# Side-chain swaps in an antibody Fv against a Bacteroidaceae HTH domain-containing protein

The target is an HTH domain-containing protein from Bacteroidaceae.

Target sequence: MKLMLPKDCPKIAQSTLEAIIQNPYITIGQLSEVLKLSERTIKNRIVLLKREGLITRIGSRTSGYWEVFNNV

Starting Fv, with its heavy chain (HC) and light chain (LC) each numbered sequentially: VH: QVQLVQSGAEVKKPGASVKVSCKASGYTFTYYAIHWVRQAPGQGLEWMGRIVPYSGNTKYAPRLQDRVTMTRDTSTSTVYMELSSLRSEDTAVYYCARLLSAGRNYWGQGTTVTVSS VL: DVVMTQSPLSLPVTLGQPASISCKSSQSLEDQDDVSNLNWFQQRPGQSPRRLIYEASNRDSGVPDRFSGSGSGTDFTLKISRVEAEDVGVYYCMQNTQYPFTFGQGTRLEIK

The two are predicted to dock like this:
Amino acid sequence: MKLMLPKDCPKIAQSTLEAIIQNPYITIGQLSEVLKLSERTIKNRIVLLKREGLITRIGSRTSGYWEVFNNV
Amino acid sequence: QVQLVQSGAEVKKPGASVKVSCKASGYTFTYYAIHWVRQAPGQGLEWMGRIVPYSGNTKYAPRLQDRVTMTRDTSTSTVYMELSSLRSEDTAVYYCARLLSAGRNYWGQGTTVTVSS
Amino acid sequence: DVVMTQSPLSLPVTLGQPASISCKSSQSLEDQDDVSNLNWFQQRPGQSPRRLIYEASNRDSGVPDRFSGSGSGTDFTLKISRVEAEDVGVYYCMQNTQYPFTFGQGTRLEIK
Repeated sequence: MKLMLPKDCPKIAQSTLEAIIQNPYITIGQLSEVLKLSERTIKNRIVLLKREGLITRIGSRTSGYWEVFNNV
Repeated sequence: QVQLVQSGAEVKKPGASVKVSCKASGYTFTYYAIHWVRQAPGQGLEWMGRIVPYSGNTKYAPRLQDRVTMTRDTSTSTVYMELSSLRSEDTAVYYCARLLSAGRNYWGQGTTVTVSS
Repeated sequence: DVVMTQSPLSLPVTLGQPASISCKSSQSLEDQDDVSNLNWFQQRPGQSPRRLIYEASNRDSGVPDRFSGSGSGTDFTLKISRVEAEDVGVYYCMQNTQYPFTFGQGTRLEIK
């Protein structure tokens, strides 16, 4: 599946947004493993994506998902 | 600058429907969810639901989901909230808002809907 | 639904004095990042609401630093270090951890 990312997605966070779009239930730990980045780096990219209004987190500490507001 | 401009006040009879519009400007309309919040006279705020303009996907408060419909028209950058089977307790000011979890929030000016026999 | 309970409901304050508003949720507002998804809104008389605080403690852009939020889990506090006349209005907490999003009942702040 080919994903079309919004033009305003920060380049440094594009791979993180792509992974979230493909699996909205992905955890920070799974993002760290899939993208080969530290959890700190993943969290920093998530902060950028939230501030741009591209994603939000819904749910509890153990049961939740990402809502994506601008996906194809 | 970001603006959300709502349609004007409405007076309705019980059993009727109302459709309130919210026109967005100053930003890319499809990028952000639009929420609807209402406030009965002298009362607090009640979240009604939200629409994602890109996809049209909605979430509604369970109390209202049988009566509320949210839609959008991307060509006019406008969202709509329609509430059917109106009752006197639906008398309220209805707000649209761009609510980001970590970004800035913007609110419409509010639309007064009065339901009276 | 997550129930949000504010106290006090009415808060008369002397100009220049501090104010404190409590908000308690019926369940934890923490997400998997230990972020508390708790917001504070201000509604001045005759105006639309305005967000002051997001994620329990972060001030929105343009919000004076006399406003601060704290707390985690189920217990949250909004503080105003020195109340000014422009702070008159109703303050609401709101959770955005789970649908439906829910507000507290509001705290009316008045200058006595």

All structures and effects on binding are computational predictions, not measurements.

## The heavy chain near target Glu67 and Phe69

The first candidate swaps HC alanine 33 to glutamine in CDR-H1, where the alanine rests against target Phe69. This variant is predicted to lose much of its affinity, and the starting design is retained. No reliable bound structure emerges, but a plausible reason is that a space suited to a methyl group cannot take a longer, polar side chain.

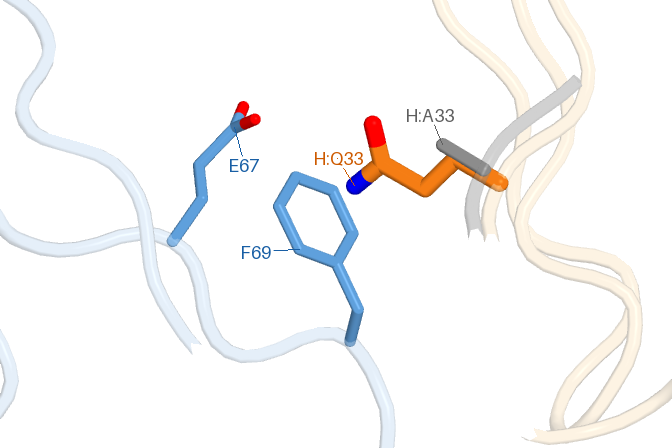
HC alanine 33 (gray) to glutamine (orange), with the variant overlaid on the earlier design's pose beside target Glu67 and Phe69 (blue). Only one of the repeated predictions is pictured each time, with dashes for its possible hydrogen bonds; the description keeps to bonds found in a majority of the models.

The next swap is HC arginine 50 to tyrosine in CDR-H2, where the arginine forms a salt bridge with target Glu67. It leaves the Fv a far weaker binder in the prediction and is dropped. The complex cannot be modelled with confidence; the likely cost is the loss of a positive partner for the carboxylate.

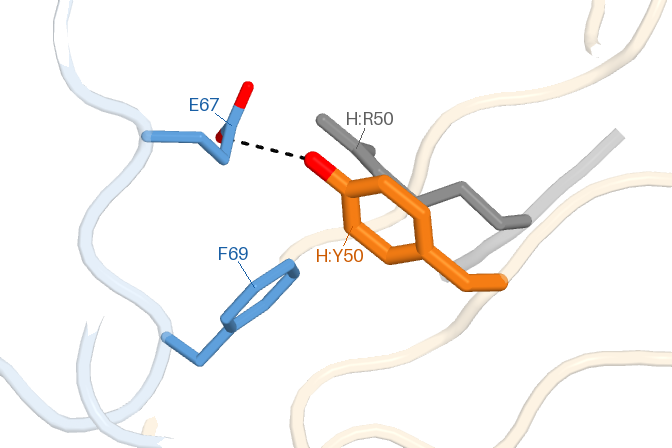
HC arginine 50 to tyrosine, with target Glu67 and Phe69.

## The light-chain loops

In CDR-L1, a candidate changes LC aspartate 33 to methionine. The aspartate lies against target Ile28. With this swap in place, the Fv is predicted to bind more tightly, and it becomes the best design so far. The methionine still touches target Ile28 and also reaches Lys43, Ile46 and Trp66. Next door, LC Gln32 trades its hydrogen bond to target Arg57 for one to the Ile28 backbone and loses contact with target Arg61. A flexible, nonpolar side chain probably suits this largely hydrophobic patch better than a short, charged one.

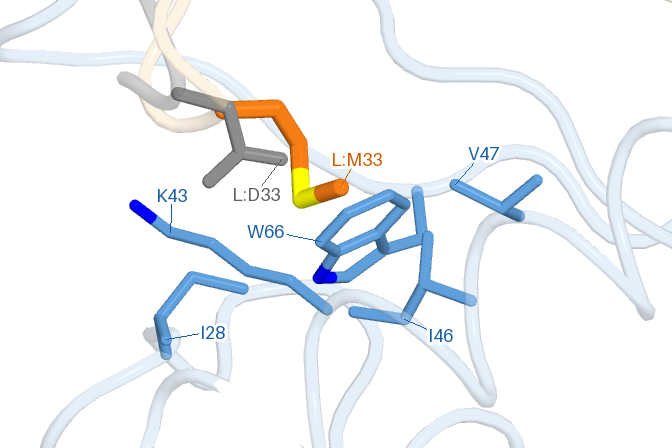
LC aspartate 33 to methionine, with target Ile28, Lys43, Ile46 and Trp66.

On that background comes LC glutamine 32 to isoleucine. The glutamine touches target Thr27 and Ile28 and hydrogen-bonds to the latter's backbone. Put simply, the swap is expected to make the Fv stick far more tightly, and it is carried forward. The isoleucine sits against target Thr27, Arg57 and Trp66. Burying a branched hydrocarbon beside the tryptophan appears to be worth more than the hydrogen bond given up.

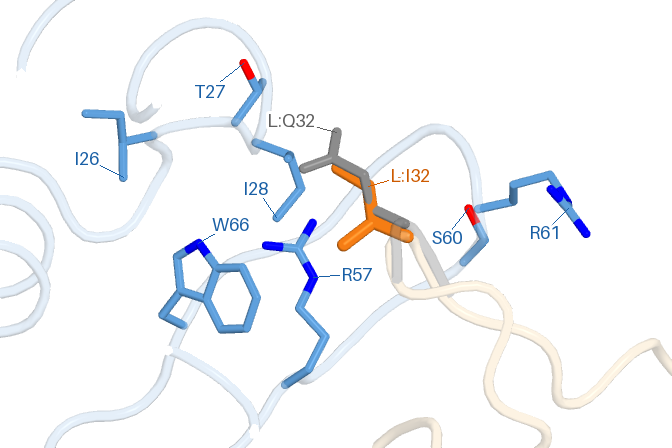
LC glutamine 32 to isoleucine, with target Thr27, Ile28, Arg57, Arg61 and Trp66.

In CDR-L2, LC glutamate 55 to arginine replaces a residue that forms a salt bridge with target Lys50. The variant loses a great deal of predicted affinity, so the glutamate stays. Its placement on the target is too uncertain to assign contacts, but reversing the charge presumably turns attraction to the lysine into repulsion.

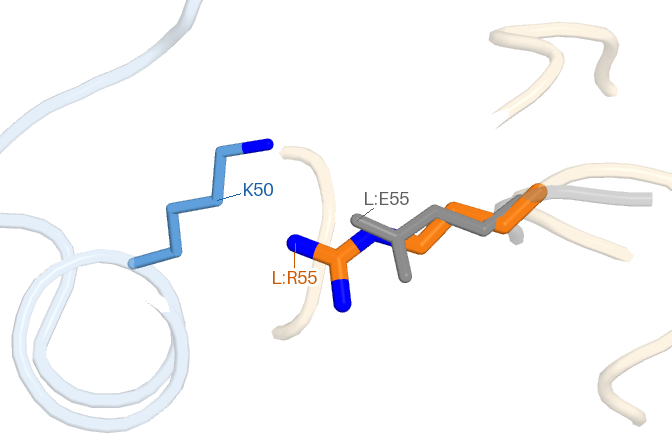
LC glutamate 55 to arginine, with target Lys50.

The next candidate swaps LC threonine 97 to phenylalanine in CDR-L3, where the threonine's main chain hydrogen-bonds to that of target Gly59. The change leaves the Fv a stronger predicted binder and joins the best design so far. The backbone bond persists, and the phenylalanine lies against target Gly59 and Ser60. Elsewhere, HC Tyr31 gains contact with target Asp8, and LC Ile32 with target Arg61. The ring probably helps by covering a loop that glycine leaves accessible, though the other shifts may contribute.

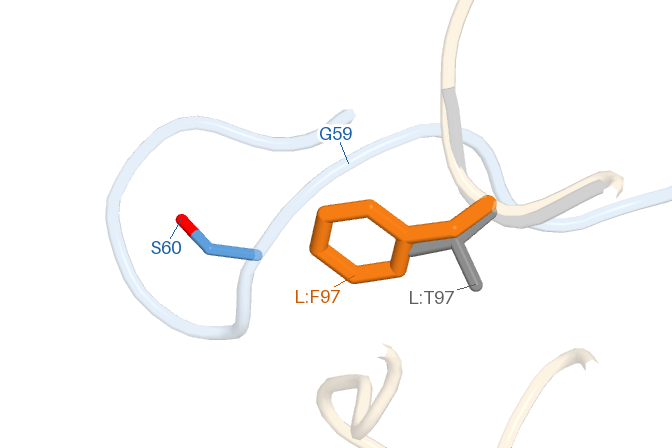
LC threonine 97 to phenylalanine, with target Gly59 and Ser60.

Further along CDR-L3, the swap is LC tyrosine 99 to arginine. The tyrosine contacts target Ile58 and Glu67 and hydrogen-bonds to the glutamate. Once arginine is introduced, the Fv is computed to bind more loosely, and the swap is set aside. The arginine forms a salt bridge with target Glu67 and a hydrogen bond with target Tyr65, but the contact with Ile58 disappears, as does a hydrogen bond from HC Tyr32 to the backbone of target Glu52. The new polar pairings seem not to repay the lost aromatic packing.

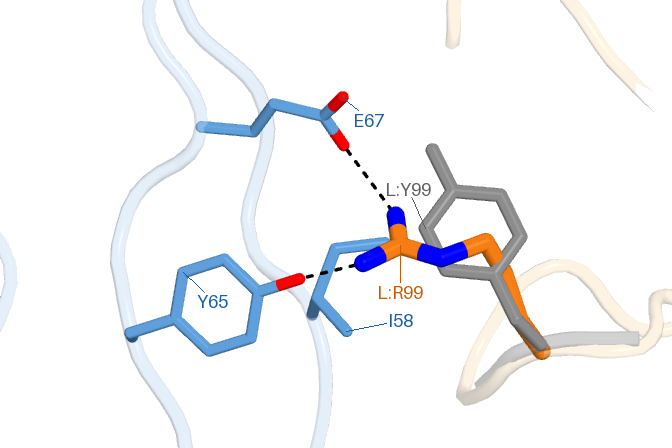
LC tyrosine 99 to arginine, with target Ile58, Tyr65 and Glu67.

## CDR-H1 and CDR-H2

HC tyrosine 32 to phenylalanine removes the hydroxyl from that CDR-H1 residue, which touches target Gly53 as well as bonding to the Glu52 backbone. In short, the Fv is predicted to stick about as before, and the tyrosine is retained. The phenylalanine keeps the contact with target Gly53 without the hydrogen bond, suggesting that this bond adds little.

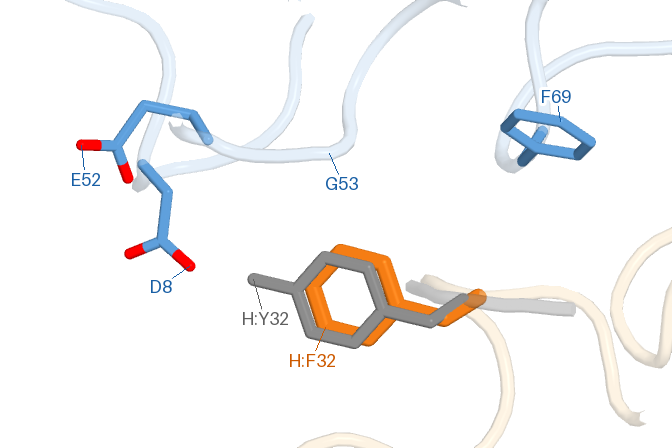
HC tyrosine 32 to phenylalanine, with target Asp8, Glu52, Gly53 and Phe69.

In CDR-H2, HC valine 52 to methionine lengthens a side chain that meets target Phe69. The variant roughly keeps its predicted affinity and is not taken forward. The methionine reaches target Glu67 as well as Phe69, but nonpolar contact with a charged residue probably offers little.

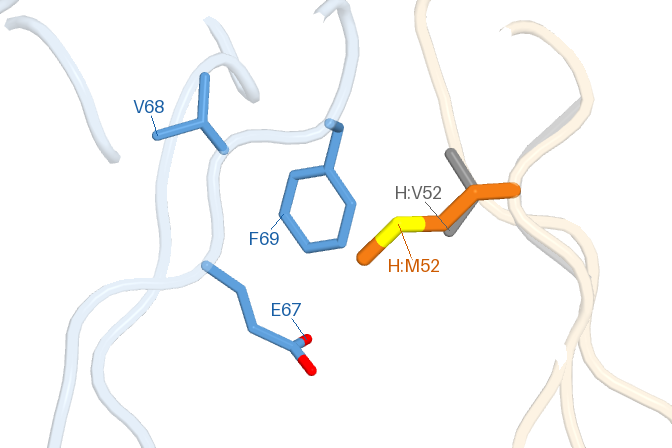
HC valine 52 to methionine, with target Glu67, Val68 and Phe69.

In the same loop, HC tyrosine 54 to histidine alters a ring lying against target Asn70 and Asn71. The modelled Fv is about an equally good binder, so the tyrosine stays. The histidine keeps both contacts and adds hydrogen bonds to target Asn70 and the Asn71 backbone. Near the end of the target chain, these may merely replace bonds to water.

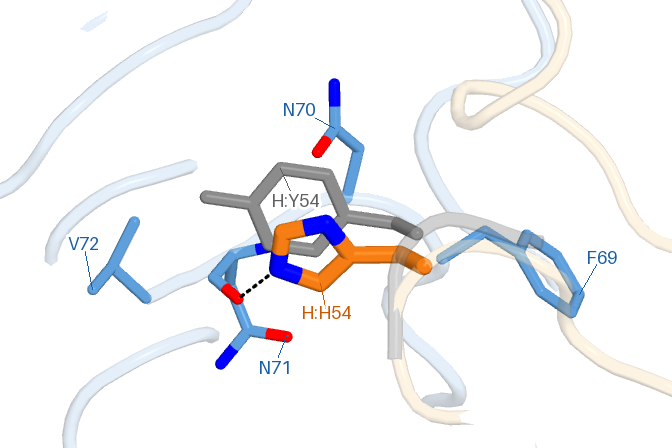
HC tyrosine 54 to histidine, with target Phe69, Asn70, Asn71 and Val72.

## CDR-L3 beside target Ile58 to Ser60

This candidate swaps LC glutamine 98 to histidine, at a position that only grazes target Ile58. With histidine in place, the Fv is predicted to bind far more loosely, and the glutamine is kept. The histidine just brushes target Gly59 and Ser60. LC Phe97 picks up contacts with target Arg57 and Ile58, while LC Ile32 loses target Arg61. The loops may be rearranging, but the contacts do not explain so large a loss.

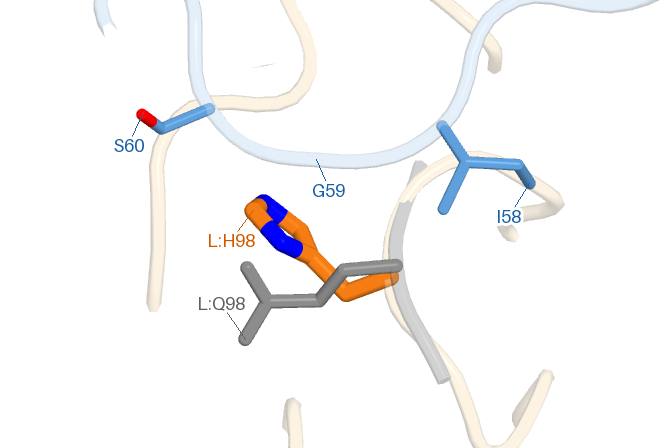
LC glutamine 98 to histidine, with target Ile58, Gly59 and Ser60.

## Across the heavy-chain loops

In CDR-H1, HC tyrosine 31 to histidine replaces a ring resting on target Pro6 and Asp8. Put simply, the Fv is expected to stick much as before, and the best design so far is unchanged. The histidine makes only glancing contact with target Asp8, Gly53, Phe69 and Asn70, which suggests that close packing here is dispensable.

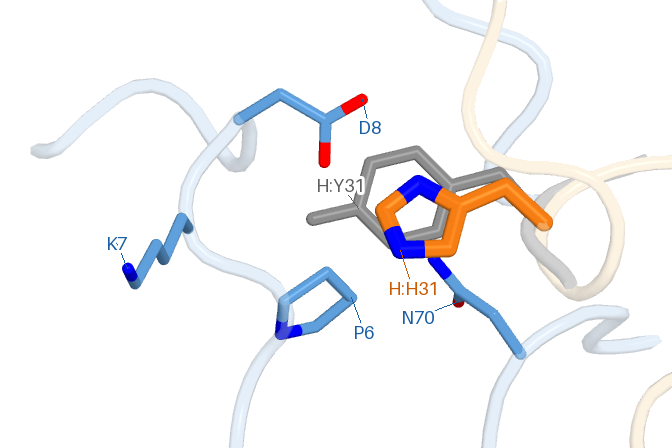
HC tyrosine 31 to histidine, with target Pro6, Lys7, Asp8 and Asn70.

HC tyrosine 54 to leucine returns to the CDR-H2 residue beside target Asn70 and Asn71. This variant keeps about the same computed affinity and is not adopted. The leucine touches both asparagines and target Val72. Since tyrosine, histidine and leucine fare alike, the position appears to have little chemical preference.

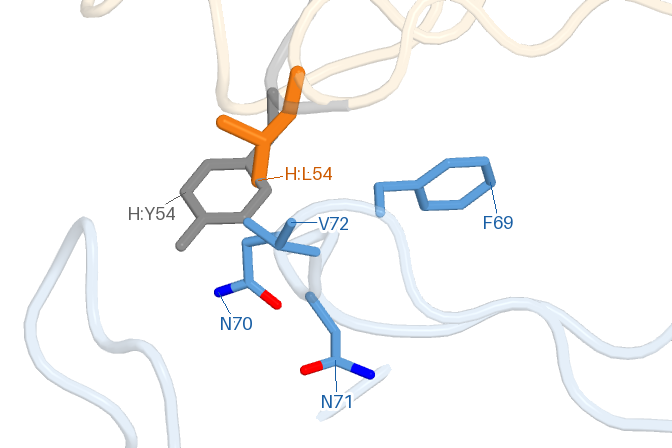
HC tyrosine 54 to leucine, with target Phe69, Asn70, Asn71 and Val72.

HC valine 52 to tyrosine puts a ring where the valine meets target Phe69. The swap leaves a comparable binder by prediction, and the valine remains. The tyrosine contacts target Phe69 and hydrogen-bonds to the backbone of Phe69 and Asn70. Meanwhile, HC Tyr31 exchanges target Pro6 for Asn71, HC Tyr32 loses its bond to target Glu52, and HC Ala33 parts from target Phe69. Gains and losses may cancel, or the phenylalanine contact shared by valine, methionine and tyrosine may be enough.

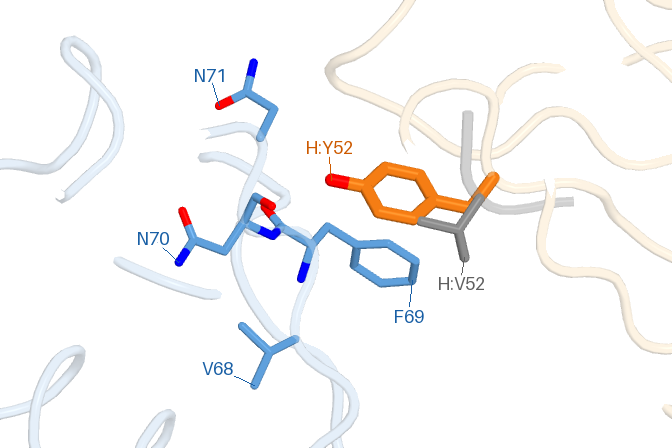
HC valine 52 to tyrosine, with target Val68, Phe69, Asn70 and Asn71.

In CDR-H3, HC leucine 100 to isoleucine moves the branch point of a side chain touching target Gly53. Once the swap is made, the Fv is predicted to bind about as before, and the leucine is retained. The isoleucine makes the same contact, as seems reasonable for a residue of similar size and hydrophobicity.

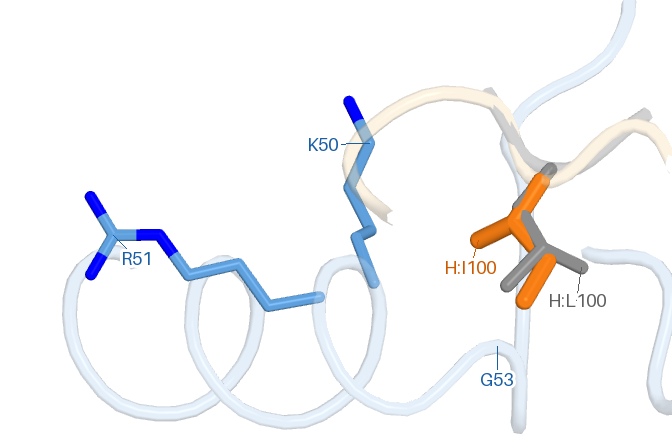
HC leucine 100 to isoleucine, with target Lys50, Arg51 and Gly53.

## The whole interface

The best design overall combines LC aspartate 33 to methionine, LC glutamine 32 to isoleucine and LC threonine 97 to phenylalanine. It is predicted to bind far more tightly than the starting Fv, and its interface is modelled with confidence.

Final sequence: VH: QVQLVQSGAEVKKPGASVKVSCKASGYTFTYYAIHWVRQAPGQGLEWMGRIVPYSGNTKYAPRLQDRVTMTRDTSTSTVYMELSSLRSEDTAVYYCARLLSAGRNYWGQGTTVTVSS VL: DVVMTQSPLSLPVTLGQPASISCKSSQSLEDIMDVSNLNWFQQRPGQSPRRLIYEASNRDSGVPDRFSGSGSGTDFTLKISRVEAEDVGVYYCMQNFQYPFTFGQGTRLEIK

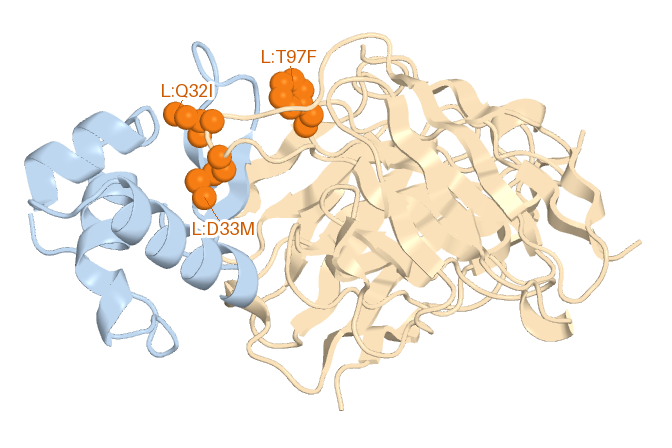
The final complex, with the target pale blue, the binder pale orange and the side chains that differ from the start as orange spheres.

Against this target, the predictions favor hydrophobic side chains at LC 32 and 33, facing the patch around target Trp66. They also favor aromatic rings at LC 97, over target Gly59 and Ser60, and at LC 99, where tyrosine both covers target Ile58 and bonds to Glu67. Complementary charges are preferred too, with HC Arg50 opposite target Glu67 and LC Glu55 opposite target Lys50.

HC 31, 32, 52, 54 and 100 tolerate the swaps tried, and added hydrogen bonds at HC 52 and 54 bring no predicted gain. The predictions argue against disrupting the salt bridges at HC 50 and LC 55, replacing the small HC Ala33 with glutamine, trading the LC Tyr99 ring for arginine, or changing LC Gln98 to histidine, despite that glutamine's marginal contact with the target.